# A helical minibinder against a plasmid pRiA4b Orf3-like domain-containing protein

The binder covers a largely acidic surface of this Orf3-like protein, assembled from loops, strands and short helical segments. Histidines and patches of aliphatic and aromatic side chains lie among the carboxylates.

Target sequence: MCIVFLSWREKVMSGIFTLSIECVGGRYLKAPYQFVIEAPVELTLGDLASRILEMVDFDGDHLDEFYLANGLRGKRTWFTPDGEWDEDDAHVMDLQLSVVFPLPKHKMLYYFYDVGASWCFQISKRGKETKSQPEIDYPCIVSETGVKPKEFGDGEDWD

Starting binder, 74 residues: QRRRRARRAIKRIIRRFYRKMLQADPDDYPDRFDDLFYMLRNEFGEDDEELIAYIKRLMFEMRLELMLRFAQRQ

Predicted structure:
Amino acid sequence: MCIVFLSWREKVMSGIFTLSIECVGGRYLKAPYQFVIEAPVELTLGDLASRILEMVDFDGDHLDEFYLANGLRGKRTWFTPDGEWDEDDAHVMDLQLSVVFPLPKHKMLYYFYDVGASWCFQISKRGKETKSQPEIDYPCIVSETGVKPKEFGDGEDWD
Amino acid sequence: QRRRRARRAIKRIIRRFYRKMLQADPDDYPDRFDDLFYMLRNEFGEDDEELIAYIKRLMFEMRLELMLRFAQRQ
């Protein structure tokens, strides 16, 4: 089942990435959770963040960021050449998926939301770029597995 | 609505500032944080206590993130 998205630019959407998004951290994370999204390669990371938060029904009222790391607790790096600082850096949230992927070797892409709860999602690209299908509104959710995390932990903690 | 757009802009500015602070000397943080707060309050927060509170919350989160990054670097 695809979540209907009002047409992305209504024109020539020729490329689609399939992304697996897994919740890999969070204060109230109780069970495995992931979903798969098909997204235009022109989708920005900011748009992707909005889709992630919408999918898990989080309020979006906290500071968030994307980063690269060798693993969940690895040293965070950003999308700048060779780690150099650049005063004219584009905002990471404006980067398109086509610029972000392929990731550098041994780096994984993480979305971190709310330092208090430390929600963290790992984003990986599956397979090759595909062509958009005319009957489908992108981005769309193509699968969901596990139990959606609850942002504020309104269930009883068994720990 | 205007407040929703302001919140998005504030978040983008704070994220960009956070990335710059990762490269900056921590001894400069107090002055730089003060400068950011006054700039954001003057640009977005005049007569809007909810936006001022939002700015303060996000800046607090940024300070925590920076502290965690420095601990991780050691």
């Amino acid at each position: 089942m695809c979540i209907v998205f009002l047409s992305w630019r209504e024109k020539v959407m020729s490329g689609i990435f399939t992304l697996s998004i897994e919740c890999v951290g969070g204060r109230y994370l109780k069970a495995p959770y992931q979903f798969v999204i098909e997204a235009p390669v022109e989708l920005t990371l900011g748009d992707l963040a909005s889709r992630i938060l919408e999918m898990v029904d989080f309020d979006g009222d906290h500071l968030d960021e994307f980063y690269l790391a060798n693993g969940l607790r690895g040293k965070r790096t950003w999308f700048t050449p060779d780690g150099e600082w650049d005063e004219d850096d584009a905002h990471v949230m404006d980067l398109q998926l086509s610029v972000v992927f392929p990731l550098p070797k041994h780096k994984m892409l993480y979305y971190f939301y709310d330092v208090g709860a430390s929600w963290c999602f790992q984003i990986s690209k599956r397979g090759k770029e595909t062509k958009s299908q005319p009957e489908i509104d992108y981005p769309c959710i193509v699968s969901e597995t596990g139990v959606k995390p609850k942002e504020f932990g309104d269930g009883e903690d068994w720990d | 609505q205007r407040r929703r757009r302001a919140r998005r802009a504030i978040k983008r500015i704070i994220r960009r500032f956070y990335r710059k602070m990762l490269q900056a000397d921590p001894d400069d943080y107090p002055d730089r944080f003060d400068d950011l707060f006054y700039m954001l309050r003057n640009e977005f927060g005049e007569d809007d206590e909810e936006l001022i509170a939002y700015i303060k919350r996000l800046m607090f989160e940024m300070r925590l993130e920076l502290m965690l990054r420095f601990a991780q670097r050691q």

All structures here are modeled, so every effect on binding is a prediction rather than a measurement.

The binder makes contact through helices 1 and 3. Helix 1 presents basic residues to target D61, D64 and D94 and reaches on to W78 and W85, while helix 3 lies across target H62, L63 and V115. Each design is built on the best one so far, called the parent.

## E to K at position 61

Changing E to K at position 61 is predicted to impair binding. This helix 3 glutamate hydrogen-bonds to target H62 and the L63 backbone, and rests against both residues and V115. Target D114 is close by, so a positive charge looks reasonable, yet the lysine design cannot be placed reliably on the target. The hydrogen bonds may outweigh any repulsion.

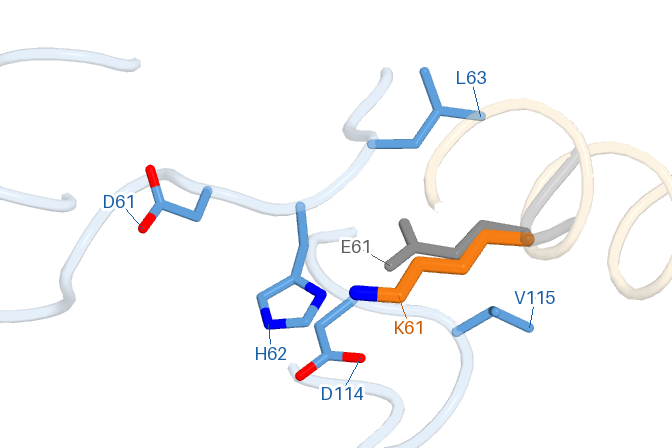
E to K at position 61, overlaid on the parent's pose, with the old side chain gray, the new one orange and target residues, including H62, L63 and D114, blue. Dashes in these pictures mark polar contacts in a single prediction; a bond that most other predictions lack is treated as absent in the text.

## R to Q at position 19

With R to Q at position 19, the design ranks better and becomes the parent. The helix 1 arginine lies against target W78 and V92; glutamine settles against H91 and V92. Binder R15 gains a backbone hydrogen bond with target H91, and contacts around target D61 and L63 rearrange. A shorter, neutral side chain may seat the helix more comfortably.

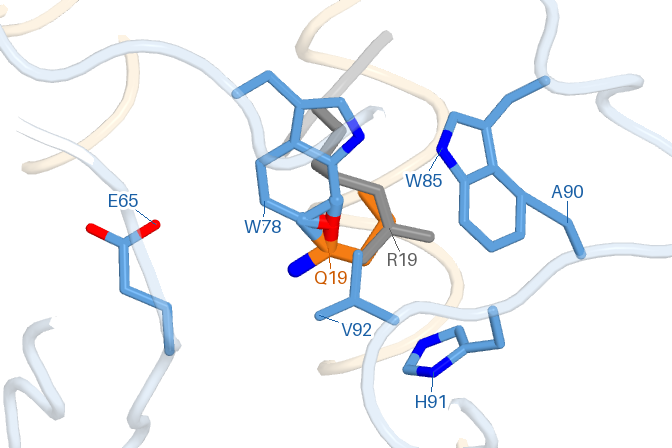
R to Q at position 19, with target W78, H91 and V92.

## L to A at position 64

Predicted affinity is lower for L to A at position 64. Leucine on helix 3 covers target V115, which alanine hardly reaches, and binder Q19 and Y54 also lose contacts. The likely cost is less buried nonpolar surface.

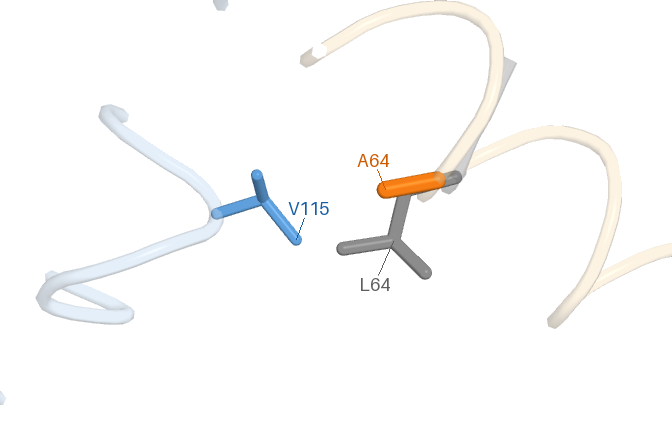
L to A at position 64, beside target V115.

## L to M at position 58

Mutating L to M at position 58 is predicted to be severely damaging. The helix 3 leucine sits against target H62, whereas methionine yields no dependable binding mode. Leucine's branched shape may matter here, though there are no new contacts to confirm that.

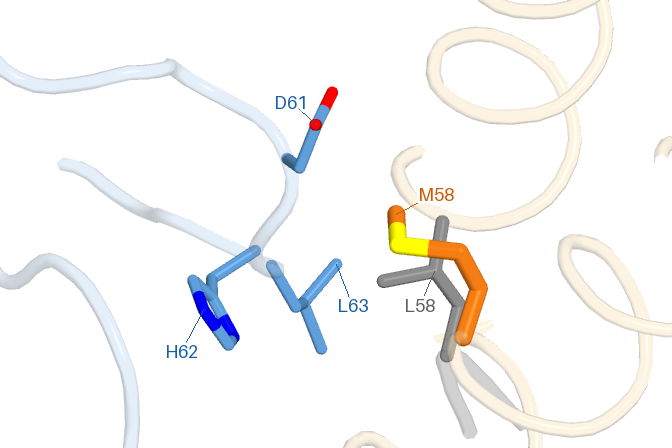
L to M at position 58, near target D61, H62 and L63.

## E to Q at position 61

The design with E to Q at position 61 ranks far worse, and its placement is uncertain. Glutamine keeps roughly the shape of glutamate but replaces the carboxylate with a neutral amide. This suggests that the hydrogen bonds to target H62 and the L63 backbone need a strong, charged acceptor.

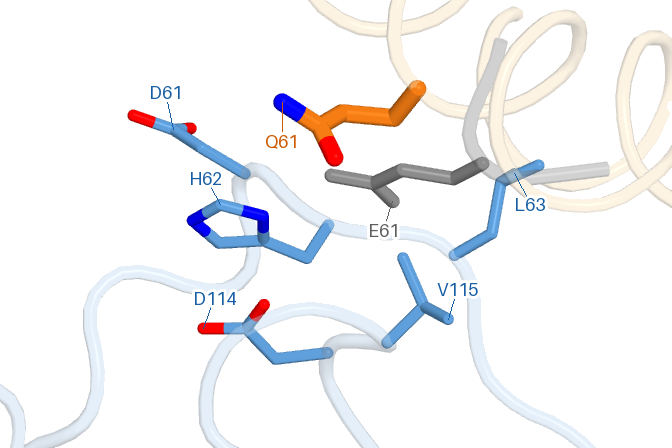
E to Q at position 61, with target H62, L63 and D114.

## L to M at position 64

Changing L to M at position 64 is predicted to be tolerated, without displacing the parent. Methionine keeps the packing against target V115, although binder R57 comes away from target H62. Given the alanine result, this position seems to need enough nonpolar reach, with some freedom of shape.

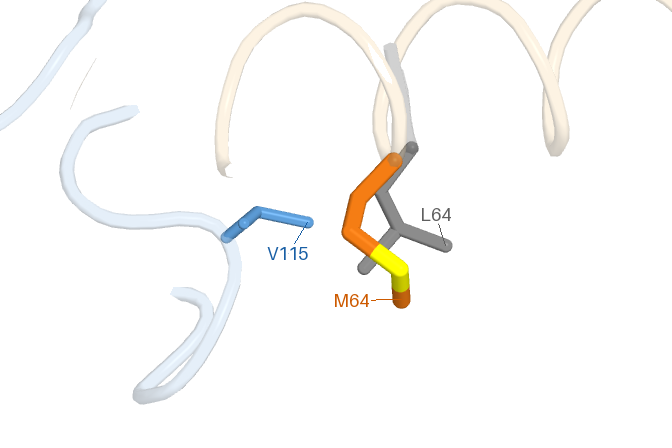
L to M at position 64, beside target V115.

## R to K at position 7

Mutating R to K at position 7 is predicted to improve binding, and lysine is carried forward. Either residue, early in helix 1, forms a salt bridge with target D61. Elsewhere, binder Q19 picks up target W85, while binder Y54 loses its hydrogen bond to the target D61 backbone. These contacts do not clearly explain the gain.

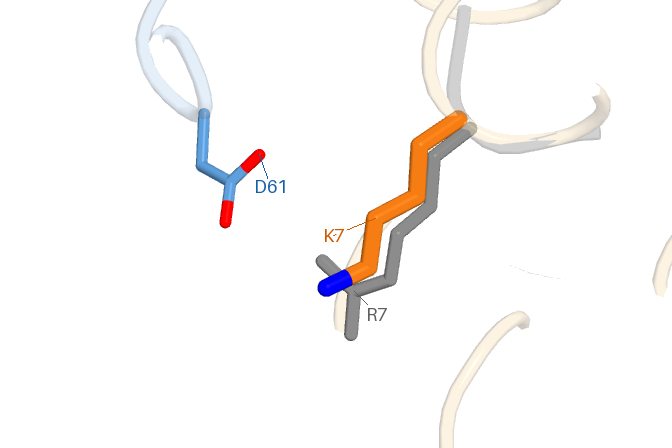
R to K at position 7, with target D61.

## K to Q at position 11

Predicted affinity is much lower with K to Q at position 11. The helix 1 lysine hydrogen-bonds to the target backbone at G60 and H62 and pairs with D64; glutamine keeps only the G60 bond. Binder Q19 also loses its hold on target H91 and W85. New contacts from binder R12, I14 and Y54 apparently cannot replace an ammonium group that serves backbone carbonyls and a carboxylate together.

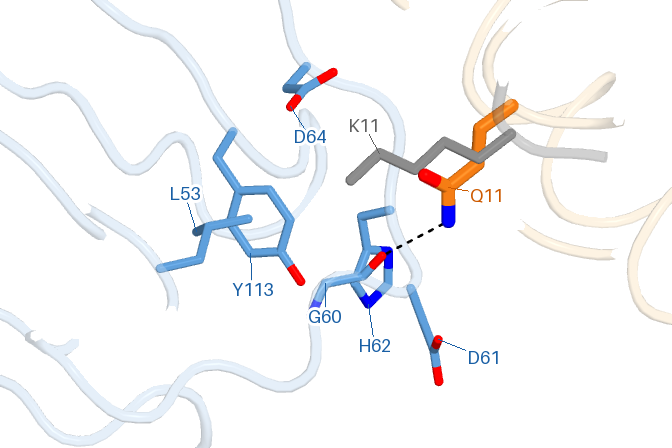
K to Q at position 11, among target G60, H62 and D64.

## L to R at position 22

The mutation L to R at position 22 is predicted to be advantageous and enters the parent. Like leucine, arginine lies against target W78 from helix 1, but it adds a salt bridge to target E65. Its long aliphatic stem and charged tip probably suit a spot where an aromatic ring adjoins an acid.

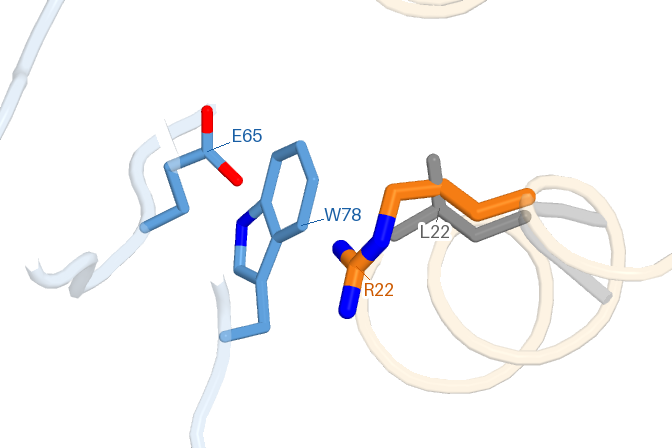
L to R at position 22, with target E65 and W78.

## E to T at position 61

Changing E to T at position 61 is predicted to impair binding greatly, and no trustworthy complex emerges. Threonine can hydrogen-bond, but it is uncharged and probably too short to reach target H62 and the L63 backbone as glutamate does.

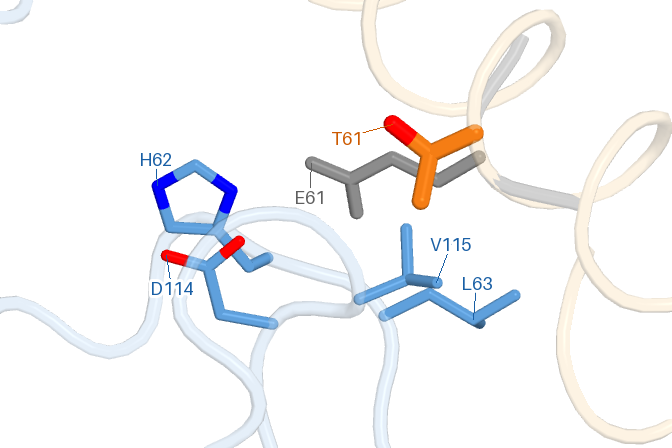
E to T at position 61, overlaid on the parent's pose near target H62, L63 and V115.

## K to H at position 20

With K to H at position 20, predicted affinity is essentially unchanged, and lysine stays. Although this helix 1 position touches target W85 in the starting design, neither the parent's lysine nor the histidine holds a lasting contact, which fits the indifference.

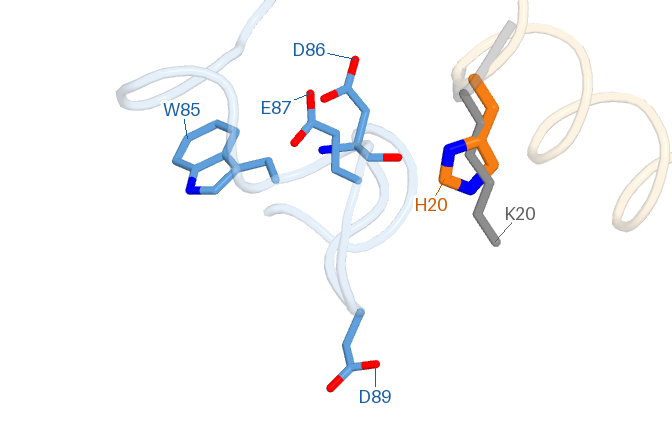
K to H at position 20, with target W85, D86, E87 and D89.

## I to V at position 14

The design with I to V at position 14 ranks level with the parent and is not kept. Both helix 1 side chains only graze target L63, so shortening isoleucine presumably gives up little.

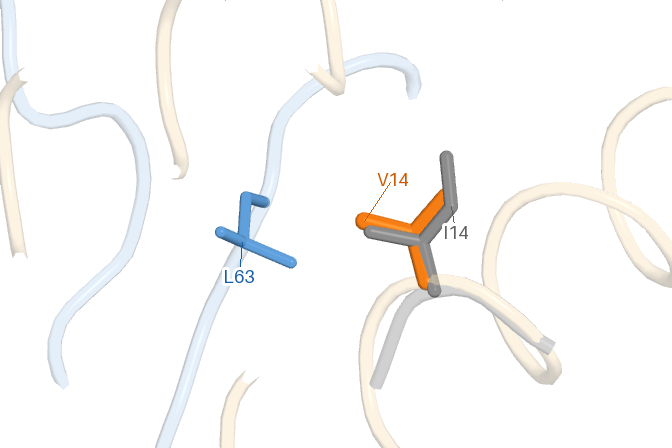
I to V at position 14, near target L63.

## R to D at position 15

Mutating R to D at position 15 is predicted to be very damaging. From the middle of helix 1, arginine pairs with target D64, lies along M93 and makes a backbone hydrogen bond with H91. The aspartate design has no well-defined docking position. It probably both forfeits the packing and brings negative charge toward target D64.

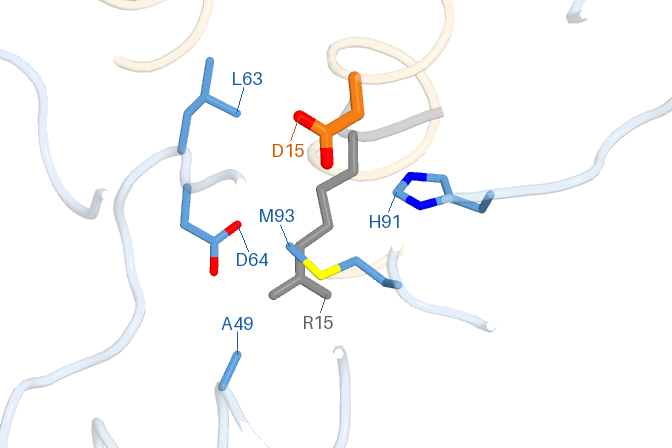
R to D at position 15, with target D64, H91 and M93.

## R to Q at position 12

Changing R to Q at position 12 is predicted to be tolerated, and the parent stands. The starting salt bridge from this helix 1 arginine to target D94 is already absent in the parent, and glutamine finds no stable partner either. Binder I14 gains packing against target L63, without evident benefit.

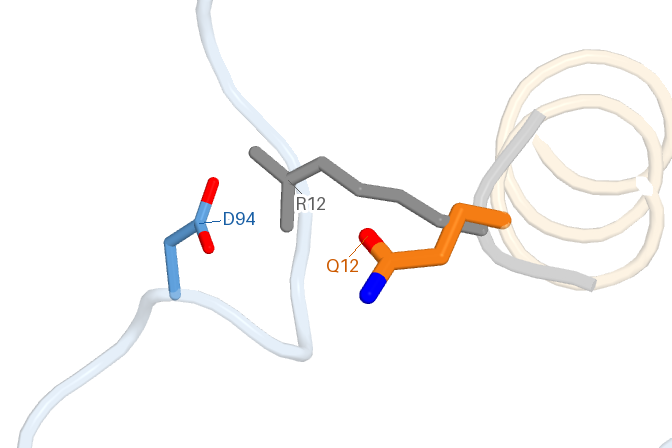
R to Q at position 12, with target D94.

## E to F at position 61

Predicted affinity is far lower for E to F at position 61, and the bound arrangement is unresolved. A phenyl ring could in principle pack against target H62 and V115, but it cannot reproduce glutamate's hydrogen bonds and may crowd the site.

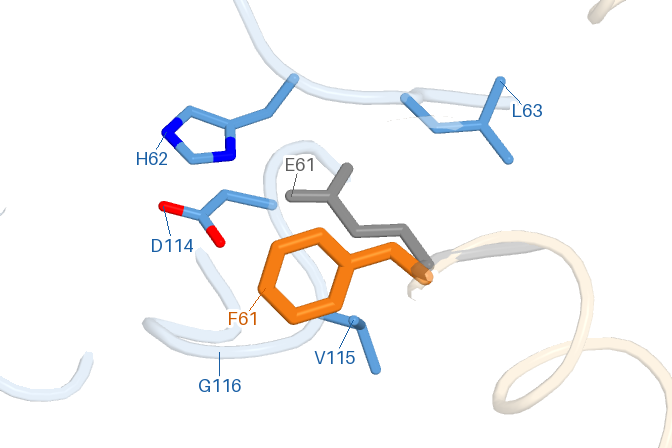
E to F at position 61, overlaid on the parent's pose beside target H62, L63 and V115.

## K to E at position 7

With K to E at position 7, the design ranks much worse. The salt bridge to target D61 gives way to neighboring negative charges, and a new hydrogen bond from binder R57 to that aspartate's backbone does not compensate. Since arginine and lysine both make the bridge, positive charge appears to be the underlying preference.

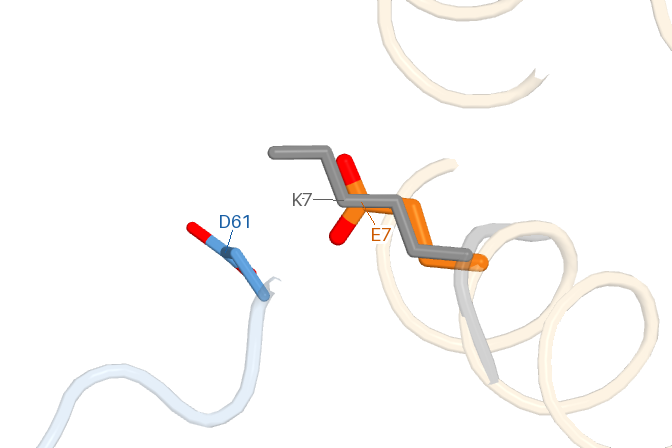
K to E at position 7, beside target D61.

## Q to Y at position 23

Mutating Q to Y at position 23 leaves predicted affinity about the same, so glutamine remains. It has no persistent target partner, whereas tyrosine extends from helix 1 onto target T80, P81 and D82 and hydrogen-bonds to the T80 backbone. Meanwhile, contacts around target H91 reshuffle, and binder R16 loses its salt bridge to target D94. Gains and losses may cancel.

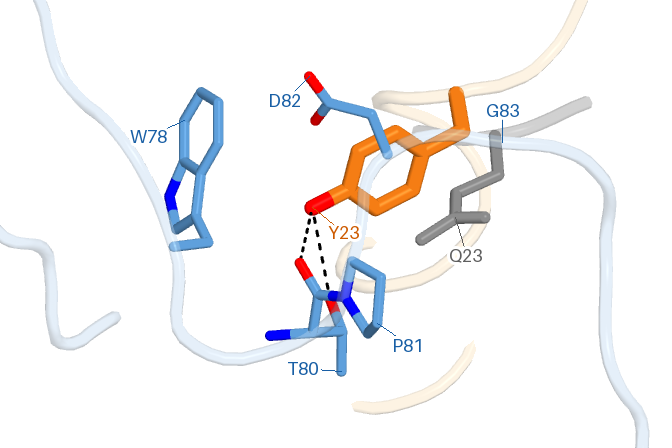
Q to Y at position 23, with target T80, P81 and D82.

## E to M at position 65

Predicted affinity is higher with E to M at position 65, and this design becomes the parent. The helix 3 glutamate pairs with target R76 but also sits near the target's own E65. Methionine gives up that bridge and packs against target L63 and E65 as well as V115. Binder I14, Y54 and Q72 gain contacts too. Less repulsion and broader packing plausibly outweigh the lost ion pair.

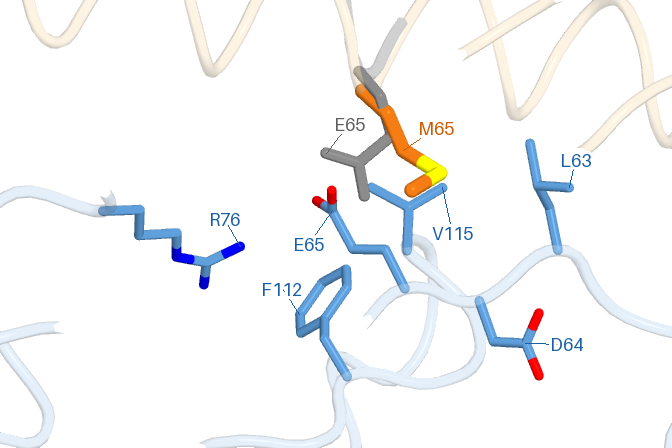
E to M at position 65, among target L63, E65, R76 and V115.

## E to I at position 61

The mutation E to I at position 61 is predicted to be strongly damaging and gives no convincing placement. Isoleucine offers nonpolar surface, but its side chain cannot hydrogen-bond to target H62 or the L63 backbone. As with the other replacements here, the missing carboxylate is the likeliest cause.

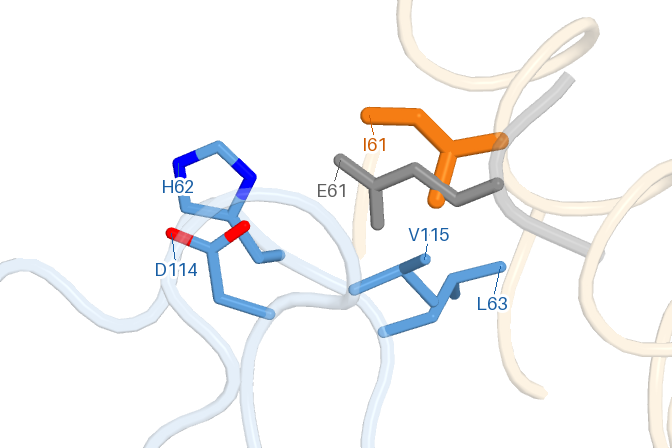
E to I at position 61, with target H62, L63 and V115.

## The resulting binder

The best design combines R to K at position 7, R to Q at position 19, L to R at position 22 and E to M at position 65. It ranks far better than the start, and its interface is modeled with confidence.

Final sequence: QRRRRAKRAIKRIIRRFYQKMRQADPDDYPDRFDDLFYMLRNEFGEDDEELIAYIKRLMFEMRLMLMLRFAQRQ

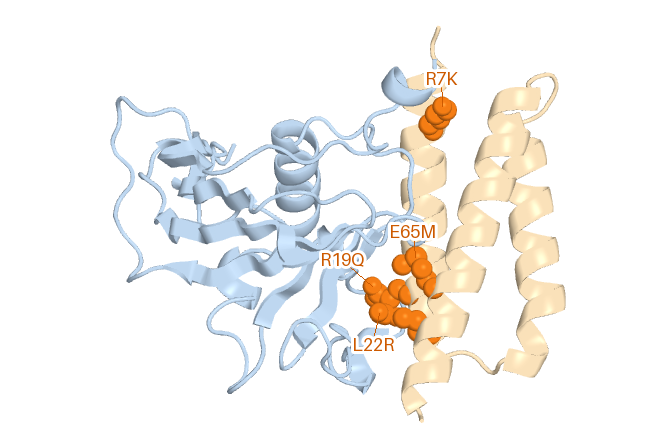
The whole final complex, with the target pale blue, the binder pale orange and side chains that differ from the start as orange spheres.

## What this target wants

On helix 1, the predictions favor positive charge where it meets a target acid: binder K7 at target D61, and binder K11 and R15 at target D64. They prefer a neutral glutamine at position 19, against target H91, and arginine at 22, against target W78. In the final model, the salt bridge to target E65 comes from binder R69 instead of R22. Binder positions 12, 14, 20 and 23 accept the replacements tried.

On helix 3, the predictions favor glutamate at 61, hydrogen-bonded to target H62 and the L63 backbone despite nearby D114. Around it they favor nonpolar residues covering target H62, L63 and V115: leucine at 58, leucine or methionine at 64, and methionine at 65.

They argue against acids at binder positions 7 and 15, neutralizing K11, shrinking L64 to alanine, exchanging L58 for methionine, and replacing E61, even with glutamine.